Client: The target is a glutathione transferase from Agaricales.

Target sequence: MRVVKGVIDQLNVKLDVYEGILGKQVYLAGSELTLADLYHIPFGTRLYRAGLGDLIDNRPNVAKWFNALLARPSWVAIKDGITSTA

Starting minibinder: NLKKKKKRKKLKKIIERQADILQIILGLIGNDSELAKLIQEEINALDKFIKSGLDVKKMKKAFKILKKIAKVDPDYKGVAKDFKKMLDDYVKNN

Predicted starting complex, target first:
């Protein structure tokens, strides 16, 4: 997978905003899980596969949030190859 | 009906964020694969849903494309399942 430089800049801006939001609330839209969070699962797994996991791991609130998404039963039951650590 | 107004506003925000994330993913994977073409179609379908004033038919079309995406990339199977739940709830209330 080839990553375009402008996309990385876009990601850094958005993930910085996410880090701030997730320091104040559990999920991106508030206290309840919504599809606004869930659409990030394939996005995040693609980042790790591309060797860009540090974009998530270096942001503690984003990392906590993303790992919670991976631990969801509906994701775990369908997506092979992701280890749940919940 | 204040409850419906709040739910529609929340749904619109969710869909807008979905389209934003898919646009970022499209940039990561490039534009020359079957997955890239389907993701672009999904972005377009989500935009049409928003611009139509959240027309149920447009949401059903976005779901059909998401199912095609899930066939090509199994990482989207969980997302497709959760989208279906959101669609069914929206249909019930509209």
């Amino acid at each position: 997978m080839r990553v375009v430089k402008g996309v990385i800049d876009q990601l850094n801006v958005k993930l910085d905003v996410y880090e701030g939001i997730l320091g104040k609330q559990v999920y991106l839209a508030g206290s309840e899980l919504t599809l606004a969070d869930l659409y990030h699962i394939p996005f995040g797994t693609r980042l790790y596969r591309a060797g860009l996991g540090d974009l998530i791991d270096n942001r503690p609130n984003v990392a906590k949030w993303f790992n919670a998404l991976l631990a969801r039963p509906s994701w775990v039951a369908i997506k092979d190859g992701i280890t749940s650590t919940a | 009906n204040l409850k419906k107004k709040k739910k529609r506003k929340k749904l619109k925000k969710i869909i807008e964020r979905q389209a934003d994330i898919l646009q970022i993913i499209l940039g990561l994977i490039g534009n020359d694969s079957e997955l890239a073409k389907l993701i672009q179609e999904e972005i377009n379908a989500l935009d049409k849903f928003i611009k139509s004033g959240l027309d149920v038919k447009k949401m059903k079309k976005a779901f059909k494309i998401l199912k095609k995406i899930a066939k090509v990339d199994p990482d989207y199977k969980g997302v497709a399942k959760d989208f279906k739940k959101m669609l069914d709830d929206y249909v019930k209330n509209n």

Consultant: All structures and binding outcomes here are computed predictions, not laboratory measurements.

Client: What happens with Leu28 to Tyr, in the binder's first helix?

Consultant: Predicted affinity is lower. Neither design settles into a reliable pose, so contacts cannot explain why. The starting design remains the parent, the best so far and the base for further substitutions.

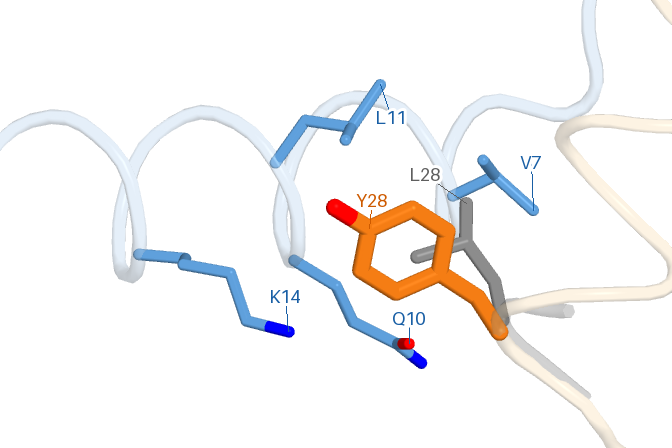
Leu28 to Tyr near target Val7, Gln10, Leu11 and Lys14, with the old side chain gray, the new one orange and target residues blue. Throughout, dashed lines are the polar contacts of just the one model drawn; a bond that most other predictions lack is treated as absent in the text.

Client: And Ile14 to Glu, in the same helix?

Consultant: The modelled interaction gets stronger, and this mutant becomes the parent. Where there was no dependable pose, one now emerges, with Glu14 against target Leu28, Ala29 and Ala36. A polar side chain may suit this spot, though no hydrogen bond or salt bridge accounts for the gain.

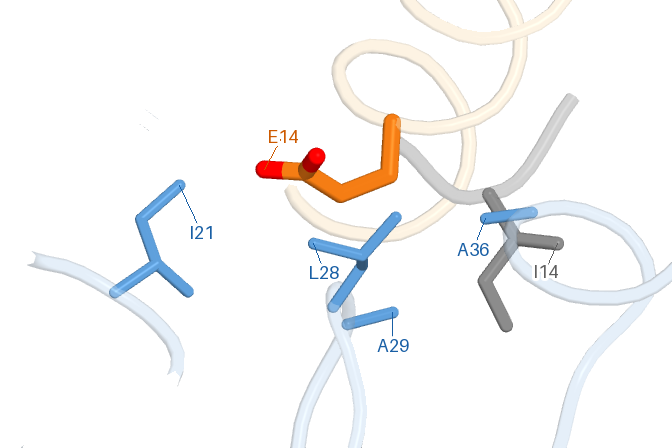
Ile14 to Glu, overlaid beside target Ile21, Leu28, Ala29 and Ala36.

Client: What about Leu11 to Phe, Glu14 to Leu and Ile21 to Val, all in helix 1?

Consultant: Together they are expected to hurt, so the parent stays. Position 11 loses target Thr34, and Leu14 keeps only target Ala36. The smaller Val21 gives up target Tyr18 and Phe43, keeping His40 and adding Tyr39. Binder Gln18 also loses its hydrogen bond to the backbone of target Leu35. Any of these losses could matter.

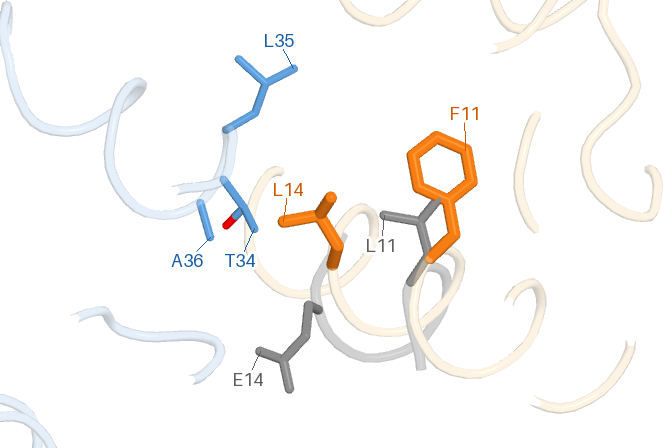
Glu14 to Leu and Leu11 to Phe, overlaid near target Thr34, Leu35 and Ala36.

Client: Suppose we combine Gly27 to Lys in helix 1 with Val79 to Ile in helix 4?

Consultant: Predicted affinity increases, and both carry forward. Gly27 had no lasting contact, whereas lysine reaches target Val7. Ile79 keeps valine's contacts with target Leu38, Tyr39 and Pro42 and adds Ile41. Extra nonpolar packing plausibly helps, but the credit cannot be divided.

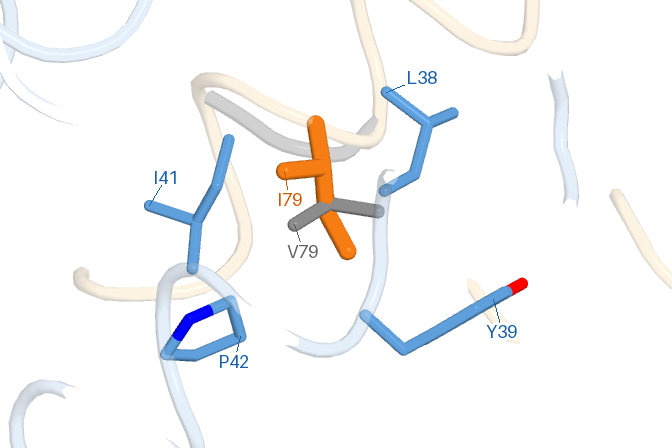
Val79 to Ile among target Leu38, Tyr39, Ile41 and Pro42.

Client: How do Leu26 to Phe and Lys27 to Arg fare with Glu42 to Ile in helix 2?

Consultant: Predicted affinity is far lower, and we keep the parent. There, Leu26 makes no regular target contact, Lys27 rests on target Val7, and Glu42 hydrogen-bonds to target Tyr39. Isoleucine cannot make that bond, but the mutant has no trustworthy pose, leaving the cause uncertain.

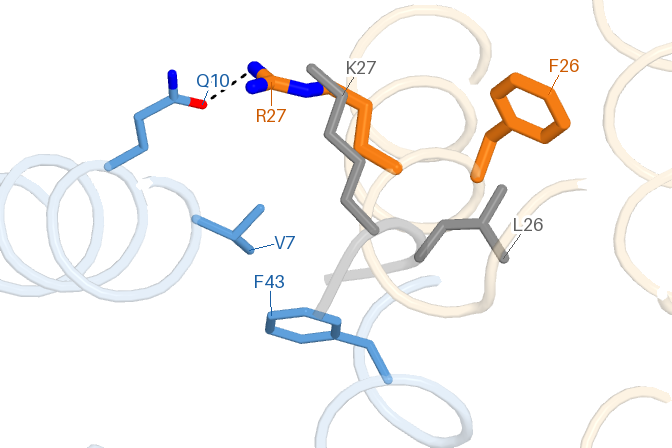
Lys27 to Arg and Leu26 to Phe near target Val7, Gln10 and Phe43.

Client: What of Glu14 to Asp and Asp20 to Asn, plus Leu46 to Lys in helix 2?

Consultant: These are expected to help, giving a new parent. The pose shifts, and the shorter Asp14 trades packing on target Leu28 and Ala29 for hydrogen bonds to target Thr34 and the Ala36 backbone. Lys46 keeps leucine's contact with target Tyr39 and adds a hydrogen bond to it. Asn20 loses aspartate's salt bridge to target Lys14. The new bonds may outweigh that loss, though no substitution is isolated.

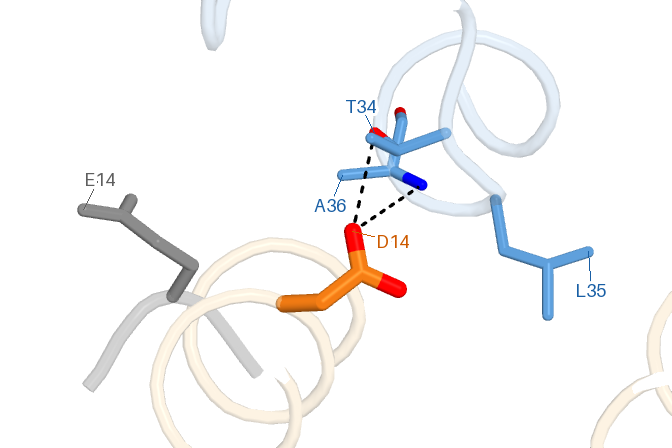
Glu14 to Asp, overlaid beside target Thr34, Leu35 and Ala36.

Client: Now Ile21 to Arg, Ile24 to Met and Ile79 to Val?

Consultant: The modelled interaction gets much weaker, so the parent stands. Its Ile21 lies against target Tyr39, His40 and Phe43, Ile24 against target Lys14 and Phe43, and Ile79 against target Leu38, Tyr39 and Pro42. The mutant cannot be placed reliably. Forcing a charged arginine into that largely aromatic patch is a plausible culprit, but an unproven one.

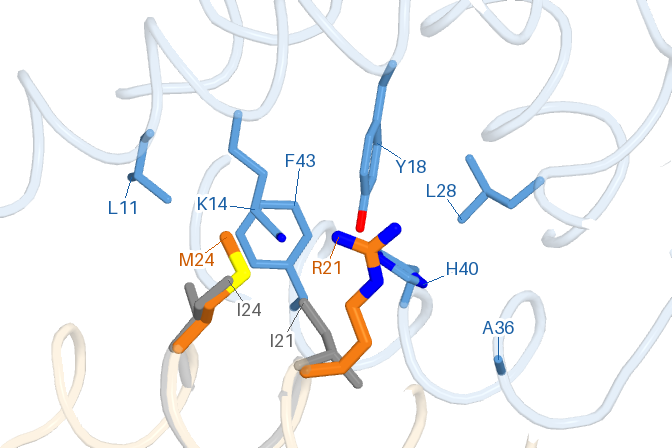
Ile21 to Arg and Ile24 to Met, overlaid near target Lys14, His40 and Phe43.

Client: And Ile29 to Val in helix 1, with Gly78 to Glu and Met86 to Leu in helix 4?

Consultant: Predicted affinity is about the same, and none is adopted. Val29 still meets target Arg46. Where glycine only grazed target Ile78, Glu78 packs broadly, forms a salt bridge with target Arg72 and hydrogen-bonds to target Ser74. However, position 86 loosens from target Leu35, binder Asp14 loses its bond to target Thr34, and binder Asp75 its salt bridge to target Arg49. Gains and losses may cancel.

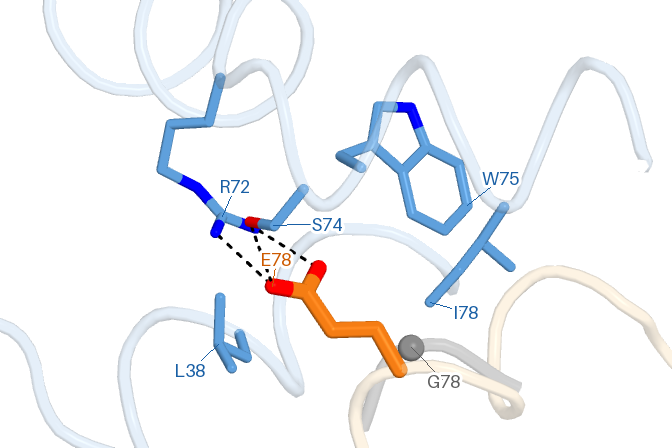
Gly78 to Glu beside target Leu38, Arg72, Ser74, Trp75 and Ile78.

Client: What does Asp82 to Glu do alone, in helix 4?

Consultant: It makes little predicted difference, so Asp82 stays. Both acids touch target Leu38 and pair with target Arg72; glutamate also reaches target Leu35. Either length seems able to serve the salt bridge.

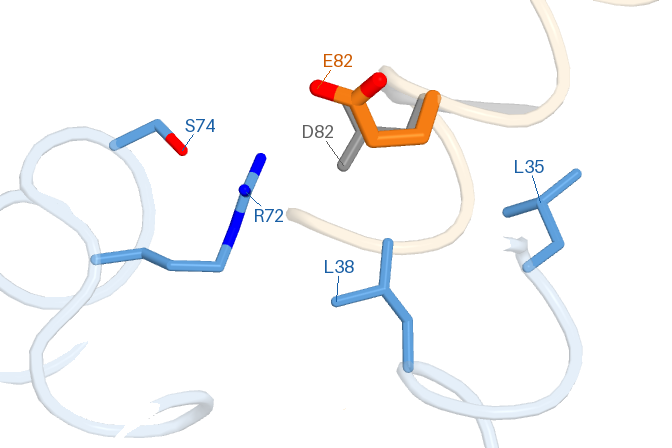
Asp82 to Glu near target Leu35, Leu38, Arg72 and Ser74.

Client: How about Asp14 to Met, Gln18 to Leu and Ile29 to Glu, along helix 1?

Consultant: Predicted affinity decreases sharply, and the parent is retained. Met14 touches target Thr34 but cannot replace aspartate's hydrogen bonds. Leu18 keeps target Leu35 and Tyr39 but loses Ala36. Glu29 turns packing on target Arg46 into a salt bridge, while binder Asp82 loses its own with target Arg72. Removing the polar anchor at 14 probably contributes.

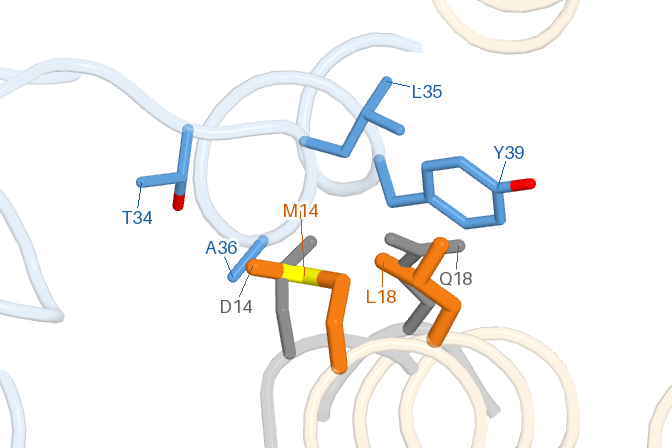
Gln18 to Leu and Asp14 to Met near target Thr34, Leu35, Ala36 and Tyr39.

Client: Then Ile29 to Leu, with Leu35 to Lys in helix 2 and Tyr76 to Gly in helix 4?

Consultant: This set is expected to hurt badly and is dropped. In the parent, Ile29 leans on target Arg46, binder Leu35 just brushes it, and Tyr76 covers target Pro42. No credible pose remains. Glycine removes a ring and tends to destabilize helices, which could be part of the reason.

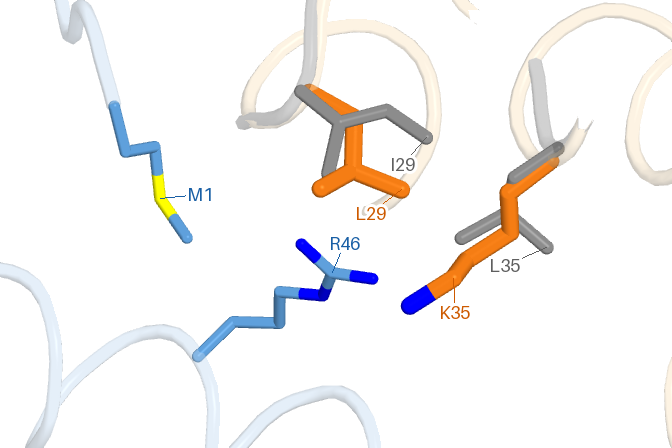
Ile29 to Leu and Leu35 to Lys, overlaid near target Met1 and Arg46.

Client: What follows from Asp14 to Pro, Ile25 to Met and Met86 to Ile?

Consultant: The modelled interaction becomes far weaker, leaving the parent in place. The pose moves, and Pro14 lies against target Leu28 and Ala29 without aspartate's hydrogen bonds. In helix 1, Met25 keeps target Phe43 but loses Pro42, while Ile86 still touches target Leu35. Proline may also distort the first helix.

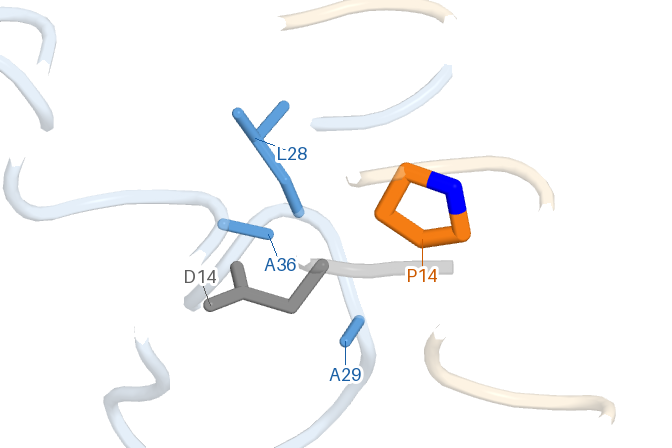
Asp14 to Pro, overlaid near target Leu28, Ala29 and Ala36.

Client: And Ile25 to Gln by itself?

Consultant: Predicted affinity hardly moves, so we keep isoleucine. It packs against target Pro42 and Phe43, whereas glutamine only skims those and Arg46. Binder Asp73 also loses its salt bridge to target Arg46. The contacts do not explain why this costs so little.

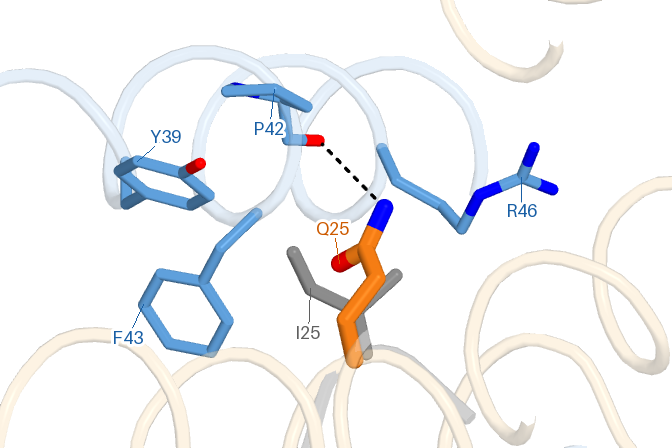
Ile25 to Gln beside target Tyr39, Pro42, Phe43 and Arg46.

Client: What about Leu28 to Lys?

Consultant: Predicted affinity is much lower, and Leu28 stays. Leucine nestles among target Val3, Phe43 and Leu47; lysine makes only glancing contact with target Val7, Leu11 and Phe43. Binder Ile24 and Ile25 lose some packing too. As a lone substitution, this is good evidence that the site prefers a compact hydrophobic group, which also fits the earlier result with the bulkier, more polar tyrosine.

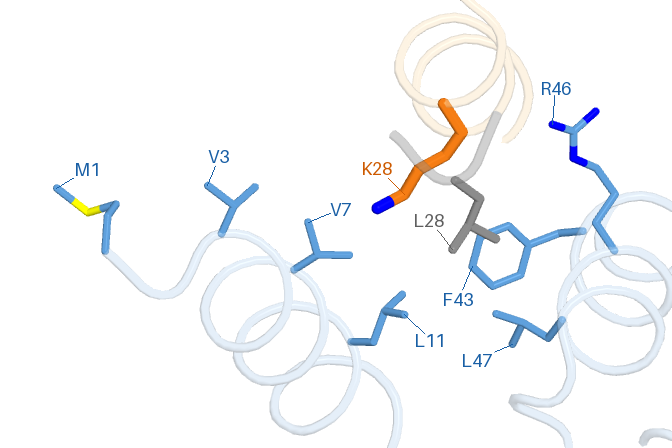
Leu28 to Lys among target Val3, Val7, Leu11, Phe43 and Leu47.

Client: Suppose Ile25 to Gln is paired with Ile29 to Val?

Consultant: The modelled interaction is essentially unchanged, and so is our parent. Gln25 exchanges isoleucine's packing for a hydrogen bond to the backbone of target Pro42, and Val29 keeps target Arg46. Position 25 appears to tolerate a neutral polar residue.

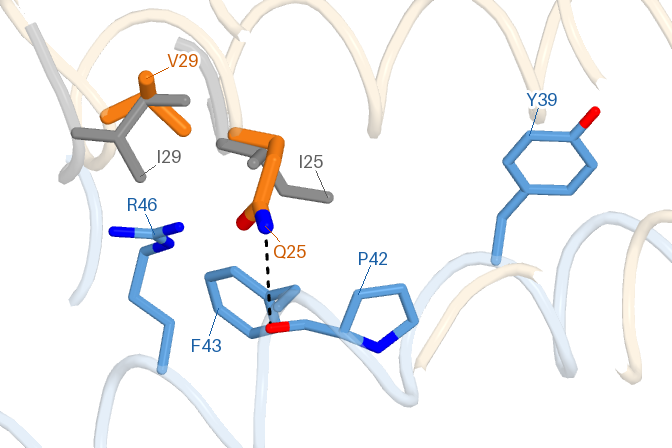
Ile25 to Gln and Ile29 to Val near target Tyr39, Pro42, Phe43 and Arg46.

Client: How do Arg17 to Leu and Gln18 to Phe in helix 1 go with Asp75 to Ser in helix 4?

Consultant: They are expected to hurt greatly, so none is kept. The parent's Arg17 touches target Ala36, and its Gln18 touches target Leu35, Ala36 and Tyr39. Asp75 packs against target Pro42 and Trp75, hydrogen-bonds to target Thr45 and pairs with target Arg49. The mutant has no dependable pose. Serine cannot form that salt bridge, though the helix 1 substitutions could matter as much.

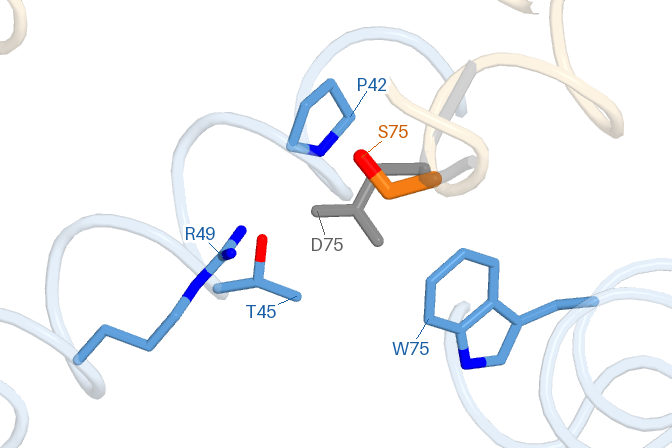
Asp75 to Ser, overlaid near target Pro42, Thr45, Arg49 and Trp75.

Client: And Leu22 to Thr and Lys27 to Arg in helix 1, with Met86 to Pro?

Consultant: Predicted affinity decreases steeply, and the parent holds. Thr22 retains little of leucine's packing on target Tyr39. Arg27 keeps lysine's hydrogen bond to target Gln10 but loses Val7. Pro86 still meets target Leu35, yet may disrupt helix 4. Binder Leu28 also slips off target Leu47, so thinner packing and helix strain are both possible causes.

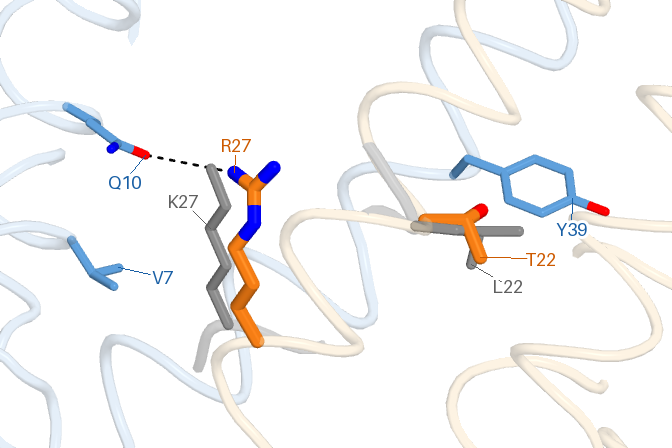
Lys27 to Arg and Leu22 to Thr near target Val7, Gln10 and Tyr39.

Client: What does Ile29 to Val do on its own?

Consultant: Predicted affinity stays level, and Ile29 is retained. Both side chains rest on target Arg46, so the extra carbon seems dispensable. A new salt bridge between binder Lys10 and target Glu32 brings no evident benefit.

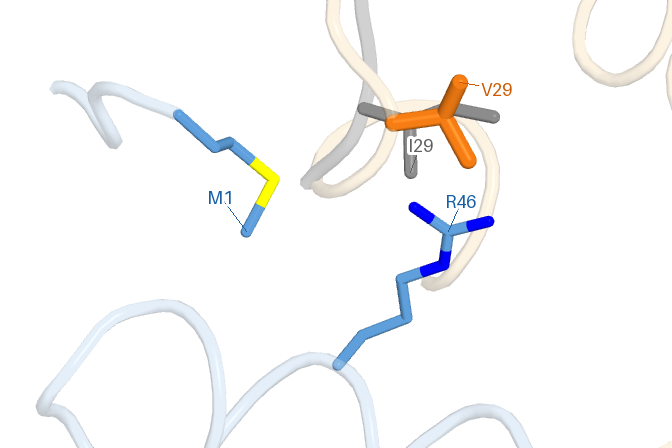
Ile29 to Val near target Met1 and Arg46.

Client: Which design comes out best overall?

Consultant: The current parent, which differs from the start by Ile14 to Asp, Asp20 to Asn, Gly27 to Lys, Leu46 to Lys and Val79 to Ile. Its predicted affinity is far higher, and its interface is modelled with confidence.

Final sequence: NLKKKKKRKKLKKDIERQANILQIILKLIGNDSELAKLIQEEINAKDKFIKSGLDVKKMKKAFKILKKIAKVDPDYKGIAKDFKKMLDDYVKNN

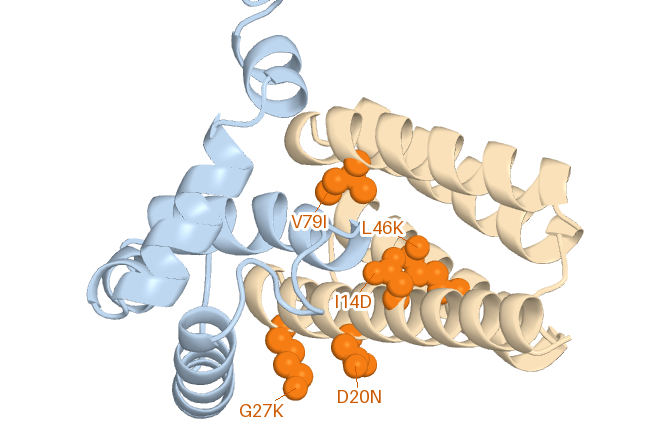
The final complex, with the target pale blue, the binder pale orange and side chains that differ from the start as orange spheres.

Client: So what does this target want from a binder?

Consultant: The predictions favor hydrophobic faces on helices 1 and 4, edged with polar contacts. Binder Ile21, Leu22, Ile24 and Ile79 cover the patch around target Leu38, Tyr39, Pro42 and Phe43. Binder Tyr76 adds packing on target Pro42, and binder Phe83 and Met86 on target Leu35. The clearest single requirement is a compact hydrophobic residue at binder position 28, facing target Val3, Phe43 and Leu47.

At the edges, the favored design has an acid at 14, with aspartate bonding to target Thr34 and Ala36, and lysines at 27 and 46 bonding to target Gln10 and Tyr39. Its aspartates at 73, 75 and 82 pair with target Arg46, Arg49 and Arg72, respectively. There is room for glutamine at 25, valine at 29 and glutamate at 82.

The predictions argue against lysine at 28. Less directly, since the evidence comes from combined substitutions, they discourage a charge at 21, nonpolar residues at 14, losing the acid at 75, glycine at 76 and proline within the binding helices.